Side-chain replacements in a nanobody against a DUF1311 protein

The target is a DUF1311 domain-containing protein from Aristophania vespae, possibly just one domain of it.

Target sequence: MLKLVKTIFGSAALIYCVSAHAKPFTNEDAIKEAKTYEFYCGDTHTKSECAEAQENFIQDYQNAYAGDYASVTRVADTLWEYRDRSDIVPAMIEACSWQYVVMSYDLKKLPKKDGENMIKICAPAMGKGTKSGLKFSPTRNRLIHARALDIVNIIGAHTVDAVDSDSDE

Starting nanobody, numbered sequentially: QVQLVETGGGLVQPGGSLKLSCAASGSIERMAQVGWYRQAPGKQRELVATMLVGGLTYSEDSVKGRFTISRDNAKNTVYLQMNSLKPEDTAVYYCNAFGLRGFSGEYWGQGTQVTVSS

Here is the predicted structure of the unmutated complex.
């Protein structure tokens, strides 16, 4: 489904060719998306630690889409820490895309960790290793930008609500 | 909304130097990435140099060691120092920045011409 959305913002044209058929991205969509990630647990994490990380990730992922800064940082860290070794390039791109979203927050002072994580997570995502070193990939860079913009647009639509770790019956 | 304006282009002899400036109408301190691209006649636009927040830089192989990207957050300005210029460096140079939430999307300047010629 191809949509070209025009609004009346600064424009004389009203066009509804048209995401009229698109539904809002919701908590249910965030949960489904969170469950699609393949976590590599390897030899540095116990099965129990890995299972807990996956469970916590579902909540963090919802809260990240709800716009919570701490949750966005945890999503980026978790996607990096547990990146799928059988499909490493898309996993690195996804982690880096979330790290770009971390940088979108207007904090009084940039936390040192956020700059360090940009280098740790995004340098390998943007480059392809060669015998002569890491070579920049414009294609990977473009994919990271596109994904980061999609995430920020969902956050800005305010269609995902924050959730609590404790649930009452 | 951020606007980017390049200055500092011009005509220079081979072996010469130029410093390009890119003034942003808003803060660049939190932008994830800033950079410079160029487009020579009959060629596709290509990356020249880019800088991640945190200071890591990438450069095209043909300019490595000759061109240096830098930025001054207090002045909201990105720079490209170009040394040892060659006729092959002749192009329109474009400033680029990627920002999210308040600086949403990818921003481009209009370009500045650099001509390296005897």
């Amino acid at each position: 489904m191809l949509k070209l959305v025009k609004t009346i913002f600064g424009s004389a044209a009203l066009i509804y060719c048209v995401s009229a058929h698109a539904k809002p991205f919701t908590n249910e969509d965030a949960i489904k998306e969170a469950k699609t990630y393949e976590f590599y647990c390897g030899d540095t994490h116990t099965k129990s630690e890995c299972a807990e990380a996956q469970e916590n990730f579902i909540q963090d992922y919802q809260n990240a889409y709800a716009g919570d800064y701490a949750s966005v940082t945890r999503v980026a860290d978790t996607l990096w820490e547990y990146r799928d070794r059988s499909d490493i390039v898309p996993a690195m791109i996804e982690a880096c895309s979330w790290q770009y979203v971390v940088m979108s927050y207007d904090l009084k002072k940039l936390p040192k960790k956020d700059g360090e994580n940009m280098i740790k997570i995004c340098a390998p995502a943007m480059g392809k290793g060669t015998k002569s070193g890491l070579k920049f990939s414009p294609t990977r860079n473009r994919l990271i930008h596109a994904r980061a913009l999609d995430i920020v647009n969902i956050i800005g639509a305010h269609t995902v609500d924050a959730v609590d770790s404790d649930s009452d019956e | 909304q951020v606007q980017l304006v390049e200055t500092g282009g011009g005509l220079v002899q081979p072996g010469g130097s130029l410093k390009l400036s890119c003034a942003a109408s808003g803060s660049i301190e939190r932008m994830a990435q800033v950079g410079w691209y160029r487009q020579a006649p009959g060629k596709q636009r290509e990356l020249v140099a880019t800088m991640l927040v945190g200071g890591l830089t990438y450069s095209e192989d043909s300019v490595k060691g000759r061109f240096t990207i830098s930025r001054d957050n207090a002045k909201n300005t990105v720079y490209l120092q170009m040394n040892s210029l060659k006729p092959e460096d002749t192009a329109v140079y474009y400033c680029n920045a990627f920002g999210l939430r308040g600086f949403s999307g990818e921003y481009w300047g209009q370009g500045t011409q650099v001509t390296v010629s005897s």

All structures and binding effects here are computed predictions, not measurements.

The first mutant has valine in place of the binder's Leu100 and threonine in place of Glu106, and its predicted interaction with the target suffers. Leu100, in CDR3, lies against the target's Tyr100, Val101, Ser104, Ala148, Leu149 and Val152, a mostly nonpolar helical patch. The shorter valine reaches only Ser104, Ala148 and Val152, while Thr106 loses a marginal contact with target His145. Poorer filling of the patch is the likelier cause, though the replacements are not separated.

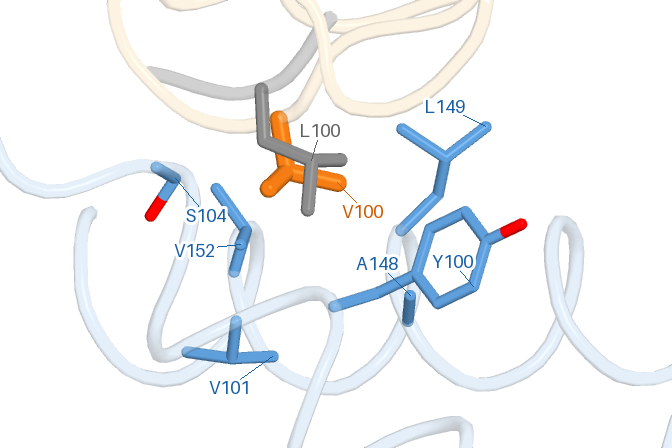
Valine in place of Leu100 near target Tyr100, Ala148, Leu149 and Val152, with the old side chain gray, the new one orange and target residues blue. Each close-up shows one of several predicted models, with close polar atoms joined by dashes; some don't hold up in repeat predictions, and the text doesn't count them.

Relative to the template, still the starting design, tyrosine in place of Ala32, phenylalanine in place of Leu100 and leucine in place of Arg101 make a poorer predicted binder. Tyr32, in CDR1, trades target Tyr100 for Ser104, and Phe100 reaches only the target's Met103 and Ser104. Leu101 cannot make arginine's hydrogen bond to target Tyr105, and the binder's Phe98 loses target Leu149. The two new rings may be too bulky to seat properly.

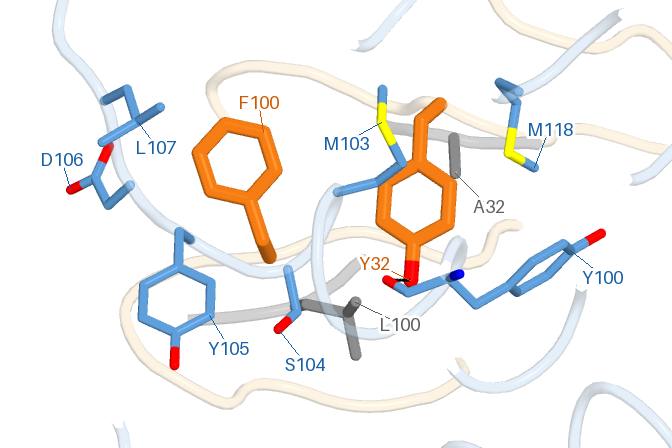
Phenylalanine in place of Leu100 and tyrosine in place of Ala32 near target Tyr100, Met103 and Ser104, with the old binder laid onto the new pose.

With glycine in place of Ala32 and isoleucine in place of Gly54, predicted binding comes out much weaker than for the template. No reliable complex emerges, so only the old contacts offer clues. Glycine removes the methyl group that rests on the target's Tyr100 and Met103. Isoleucine adds bulk where CDR2 skims the target's Gly115 and Ile119, possibly crowding that helix.

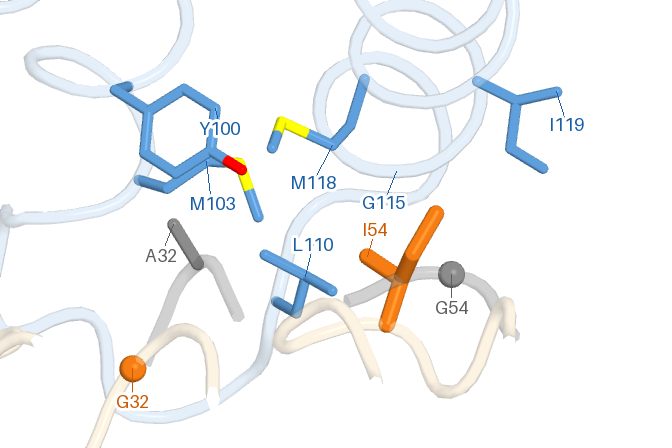
Isoleucine in place of Gly54 and glycine in place of Ala32, with target Tyr100, Met103, Gly115 and Ile119.

The next mutant has proline in place of Leu52, leucine in place of Phe98 and valine in place of Leu100. Its modelled interaction suffers badly, with no dependable binding position. In the template, Leu52 covers the target's Met118 and Met126, and Phe98 covers its Tyr100, His145 and Leu149. Three nonpolar contact residues shrink at once, and proline may also distort CDR2.

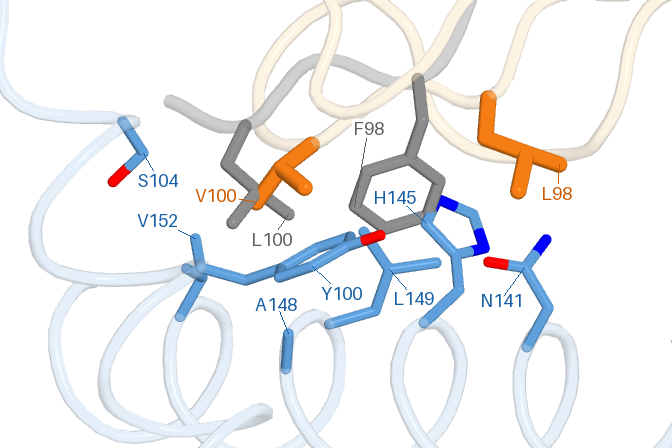
Valine in place of Leu100 and leucine in place of Phe98, with target Tyr100, His145, Leu149 and Val152.

Isoleucine in place of Val53 and threonine in place of Phe98 make a far poorer predicted binder than the template, again without a trustworthy complex. Val53 sits against the target's Met103 and Met118, where isoleucine adds just one carbon. Exchanging the Phe98 ring for a small polar group is the more drastic change and my main suspect, although either could contribute.

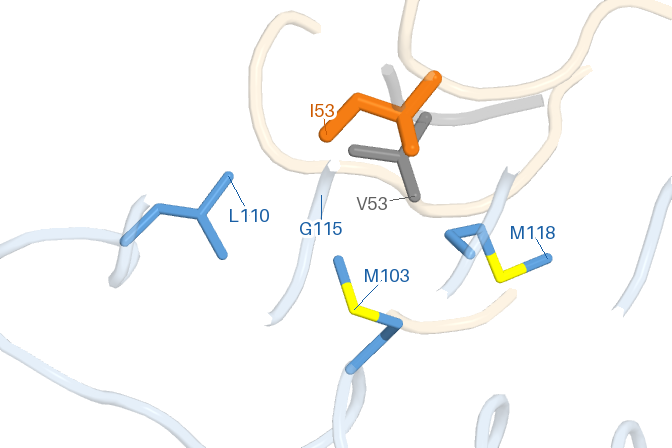
Isoleucine in place of Val53, with target Met103, Leu110, Gly115 and Met118.

With isoleucine in place of Leu52 and leucine in place of both Phe98 and Arg101, computed binding is weaker than the template's. Ile52 keeps target Met126 but loses Met118, and Leu101 gives up the hydrogen bond to target Tyr105. Leu98 makes no lasting contact, which suggests that position needs a ring's reach as well as hydrophobicity.

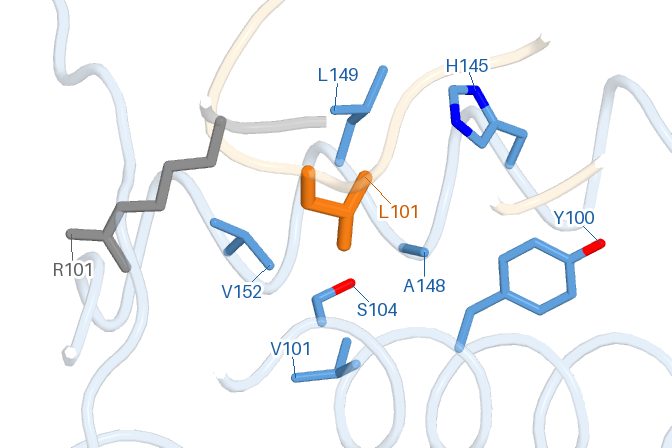
Leucine in place of Arg101 with target Tyr100, Ser104 and Val152, the old binder laid onto the new pose.

With isoleucine in place of Gly99 alone, the predicted interaction benefits, and this mutant becomes the template. Neither residue holds a contact with the target, so the effect is presumably indirect, perhaps a stiffening of CDR3. The binder's Arg30 gains target Leu110 and a salt bridge to Asp114, and its Glu106 hydrogen-bonds to target His145. Meanwhile, binder Tyr58 loses target Ala123 and Leu134, and binder Asp61 loses its salt bridge to target Lys135.

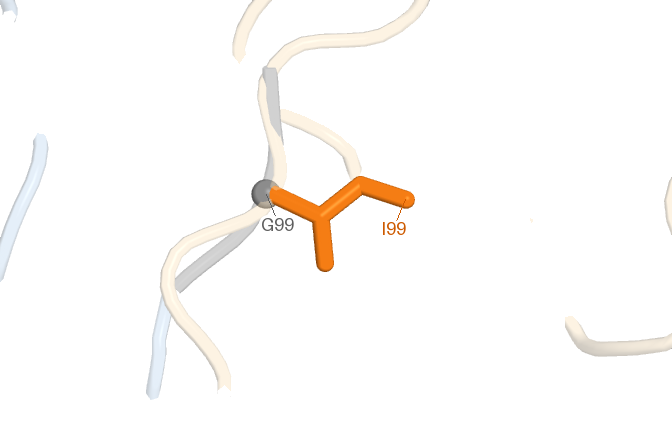
Isoleucine in place of Gly99, with no target residue close enough to be drawn.

Relative to that template, isoleucine in place of Leu52 and glutamate in place of Leu100 give a better predicted binder, and both are carried forward. Ile52 meets the same target residues that leucine does in this template: Met118, Ile119 and Met126. Charged Glu100 leaves the nonpolar patch and only grazes the target's Met103 and Ser104. The nanobody shifts, with its Arg30 switching to a salt bridge with target Asp106, Gln33 settling against target Tyr100 and Ile99 reaching target Met103. These contacts do not clearly explain the gain.

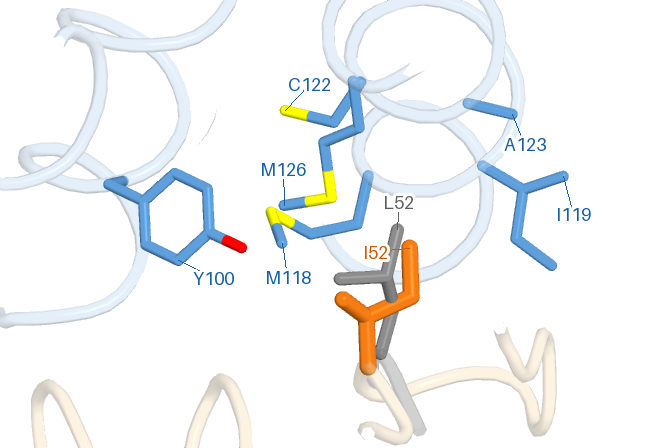
Isoleucine in place of Leu52, with target Met118, Ile119 and Met126.

With proline in place of the binder's Ser104, predicted binding comes out far weaker than for the template. This CDR3 position moves from target Val152 to Leu149. Binder Glu100 and Arg101 gain contacts, but Phe98 loses target Tyr100, and Ile99 loses the target's Met103 and Ser104. Proline restricts the backbone, and in this loop it seems to bring glutamate against the target at the expense of nonpolar neighbours.

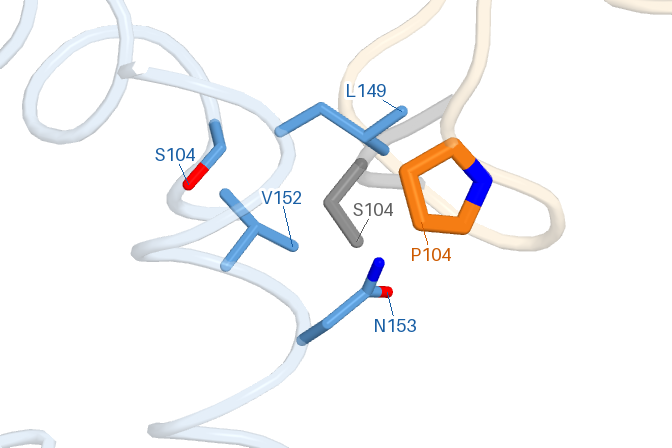
Proline in place of binder Ser104, with target Leu149, Val152 and Asn153.

Given threonine in place of Tyr58, asparagine in place of Ser59 and methionine in place of Phe103, the modelled interaction suffers heavily. In the current template, Tyr58 of CDR2 again hydrogen-bonds to the target's Ala123 backbone and lies against its Leu134 and Phe136. Threonine is much shorter and retains only Phe136. Positions 59 and 103 of the binder make little contact before or after, so the lost tyrosine is the likeliest explanation.

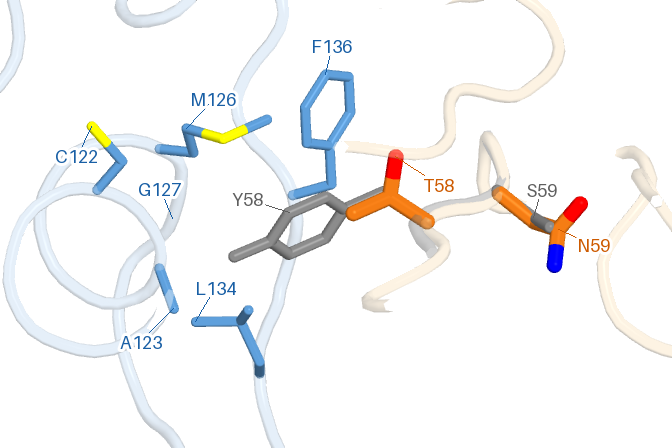
Threonine in place of Tyr58 and asparagine in place of Ser59, with target Ala123, Leu134 and Phe136.

Methionine in place of both Gln33 and Gly54 makes a much poorer predicted binder than the template, one that cannot be placed with confidence. Gln33, in CDR1, hydrogen-bonds to the target's Tyr100, Asn141 and His145, and methionine lacks the amide needed for that. Met54 also adds bulk beside target Ile119, so the cause is ambiguous.

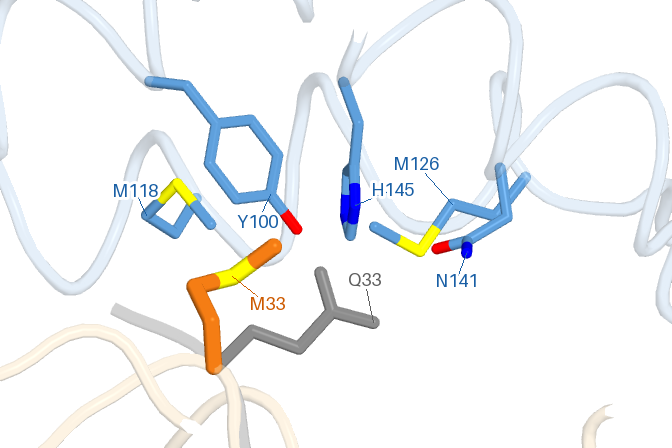
Methionine in place of Gln33, laid onto the earlier design's pose, with target Tyr100, Asn141 and His145.

With aspartate in place of Arg101 and alanine in place of Gly102, computed binding falls far below the template's, and no convincing complex forms. Arg101 here hydrogen-bonds to the target's Leu107 backbone and touches its Leu110, while Gly102 makes a backbone hydrogen bond with target Ser104. Aspartate is short and would bring negative charge near target Asp106, and alanine may hinder the loop's turn.

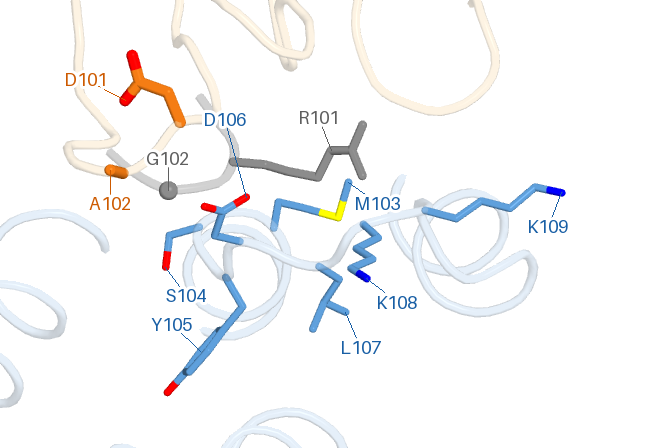
Aspartate in place of Arg101 and alanine in place of Gly102, laid onto the earlier design's pose, with target Ser104, Asp106 and Leu107.

Another mutant carries tryptophan in place of Leu56, glutamate in place of Ile99 and proline in place of Gly102, and its predicted interaction suffers severely. Trp56 extends CDR2's coverage from target Ala123 to Ile119, Met126 and Leu134. However, Glu99 abandons the target's Tyr100, Met103 and Ser104, and Pro102, lacking a backbone NH, loses the bond to target Ser104. As the binder shifts, its Gln33 loses target Tyr100 and its Ala32 loses target Met103. Extra contact at the edge apparently cannot offset a disrupted centre.

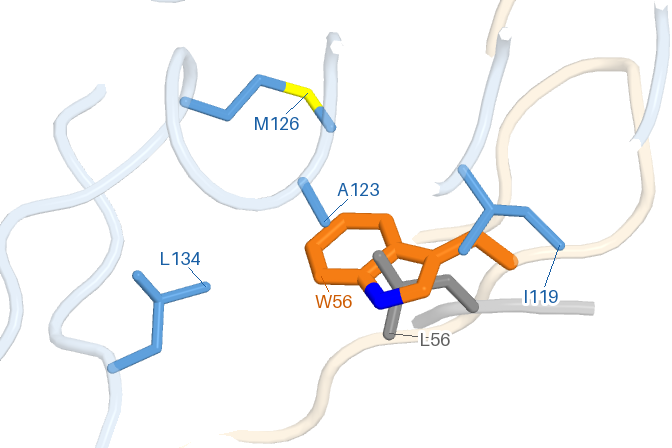
Tryptophan in place of Leu56, with target Ile119, Ala123, Met126 and Leu134.

Relative to the template, serine in place of Arg30, leucine in place of Glu100 and proline in place of Ser104 make a better predicted binder, which becomes the new template. The restored leucine spreads across the target's Tyr100, Met103, Ser104, Ala148, Leu149 and Val152. Ser30 gives up the salt bridge to target Asp106, which binder Arg101 now engages, and Pro104 stays on target Val152. Proline alone was strongly disfavored, so its effect evidently depends on context, perhaps on having leucine at position 100.

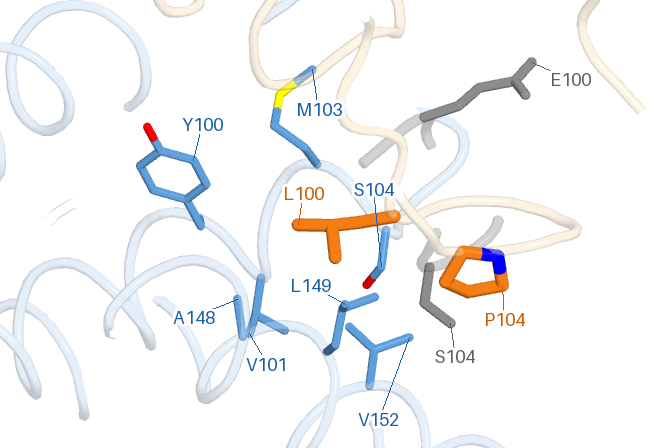
Leucine in place of Glu100 and proline in place of Ser104 near target Tyr100, Leu149 and Val152, with the old binder laid onto the new pose.

With histidine in place of Arg101 and phenylalanine in place of Gly105, predicted binding comes out weaker than for the template. The shorter, mostly neutral histidine exchanges the salt bridge with target Asp106 for a hydrogen bond to the target's Ser104 backbone. Phe105 only brushes target Leu149, as glycine does. Binder Ala32, Ile52 and Val53 each lose a contact while Leu56 gains one, but the lost charge pair is a plausible cause.

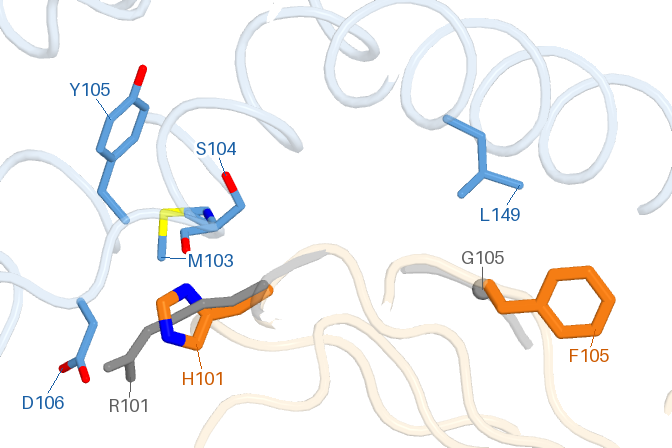
Histidine in place of Arg101 and phenylalanine in place of Gly105, with target Ser104, Asp106 and Leu149.

The best design therefore has serine in place of Arg30, isoleucine in place of Leu52 and Gly99, and proline in place of Ser104. Its interface is modelled with confidence, and it is predicted to bind far better than the starting nanobody.

Final sequence: QVQLVETGGGLVQPGGSLKLSCAASGSIESMAQVGWYRQAPGKQRELVATMIVGGLTYSEDSVKGRFTISRDNAKNTVYLQMNSLKPEDTAVYYCNAFILRGFPGEYWGQGTQVTVSS

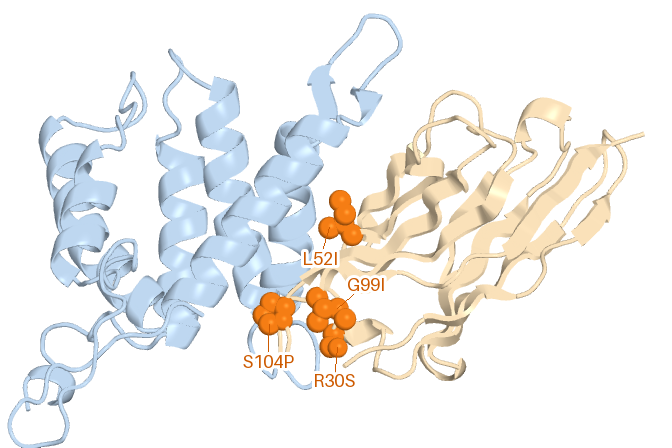
The final complex, with the target pale blue, the binder pale orange and side chains that differ from the start as orange spheres.

The predictions favor nonpolar coverage of the target's helices around Tyr100, Met103, Leu149 and Val152, supplied by a small Ala32, an aromatic Phe98 and Leu100, although glutamate at 100 is accommodated in a shifted pose. Binder Ile52 and Val53 suit the methionine-rich surface alongside, and framework Leu47 and Thr50 join Tyr58 on target Phe136. The favored polar contacts run from binder Gln33 to target Tyr100, Asn141 and His145, from Tyr58 to the target's Ala123 backbone, from Arg101 to target Asp106, and from Glu106 to target His145. Binder Ile99 seems to help by shaping CDR3, while Pro104 is favored only alongside Ser30 and Leu100.

The predictions argue against shrinking the binder's Phe98 or Tyr58, putting valine or phenylalanine at 100, removing Gln33 or Arg101, and enlarging Gly54 or Gly102. Those replacements all come in combinations, so each individual warning is an inference.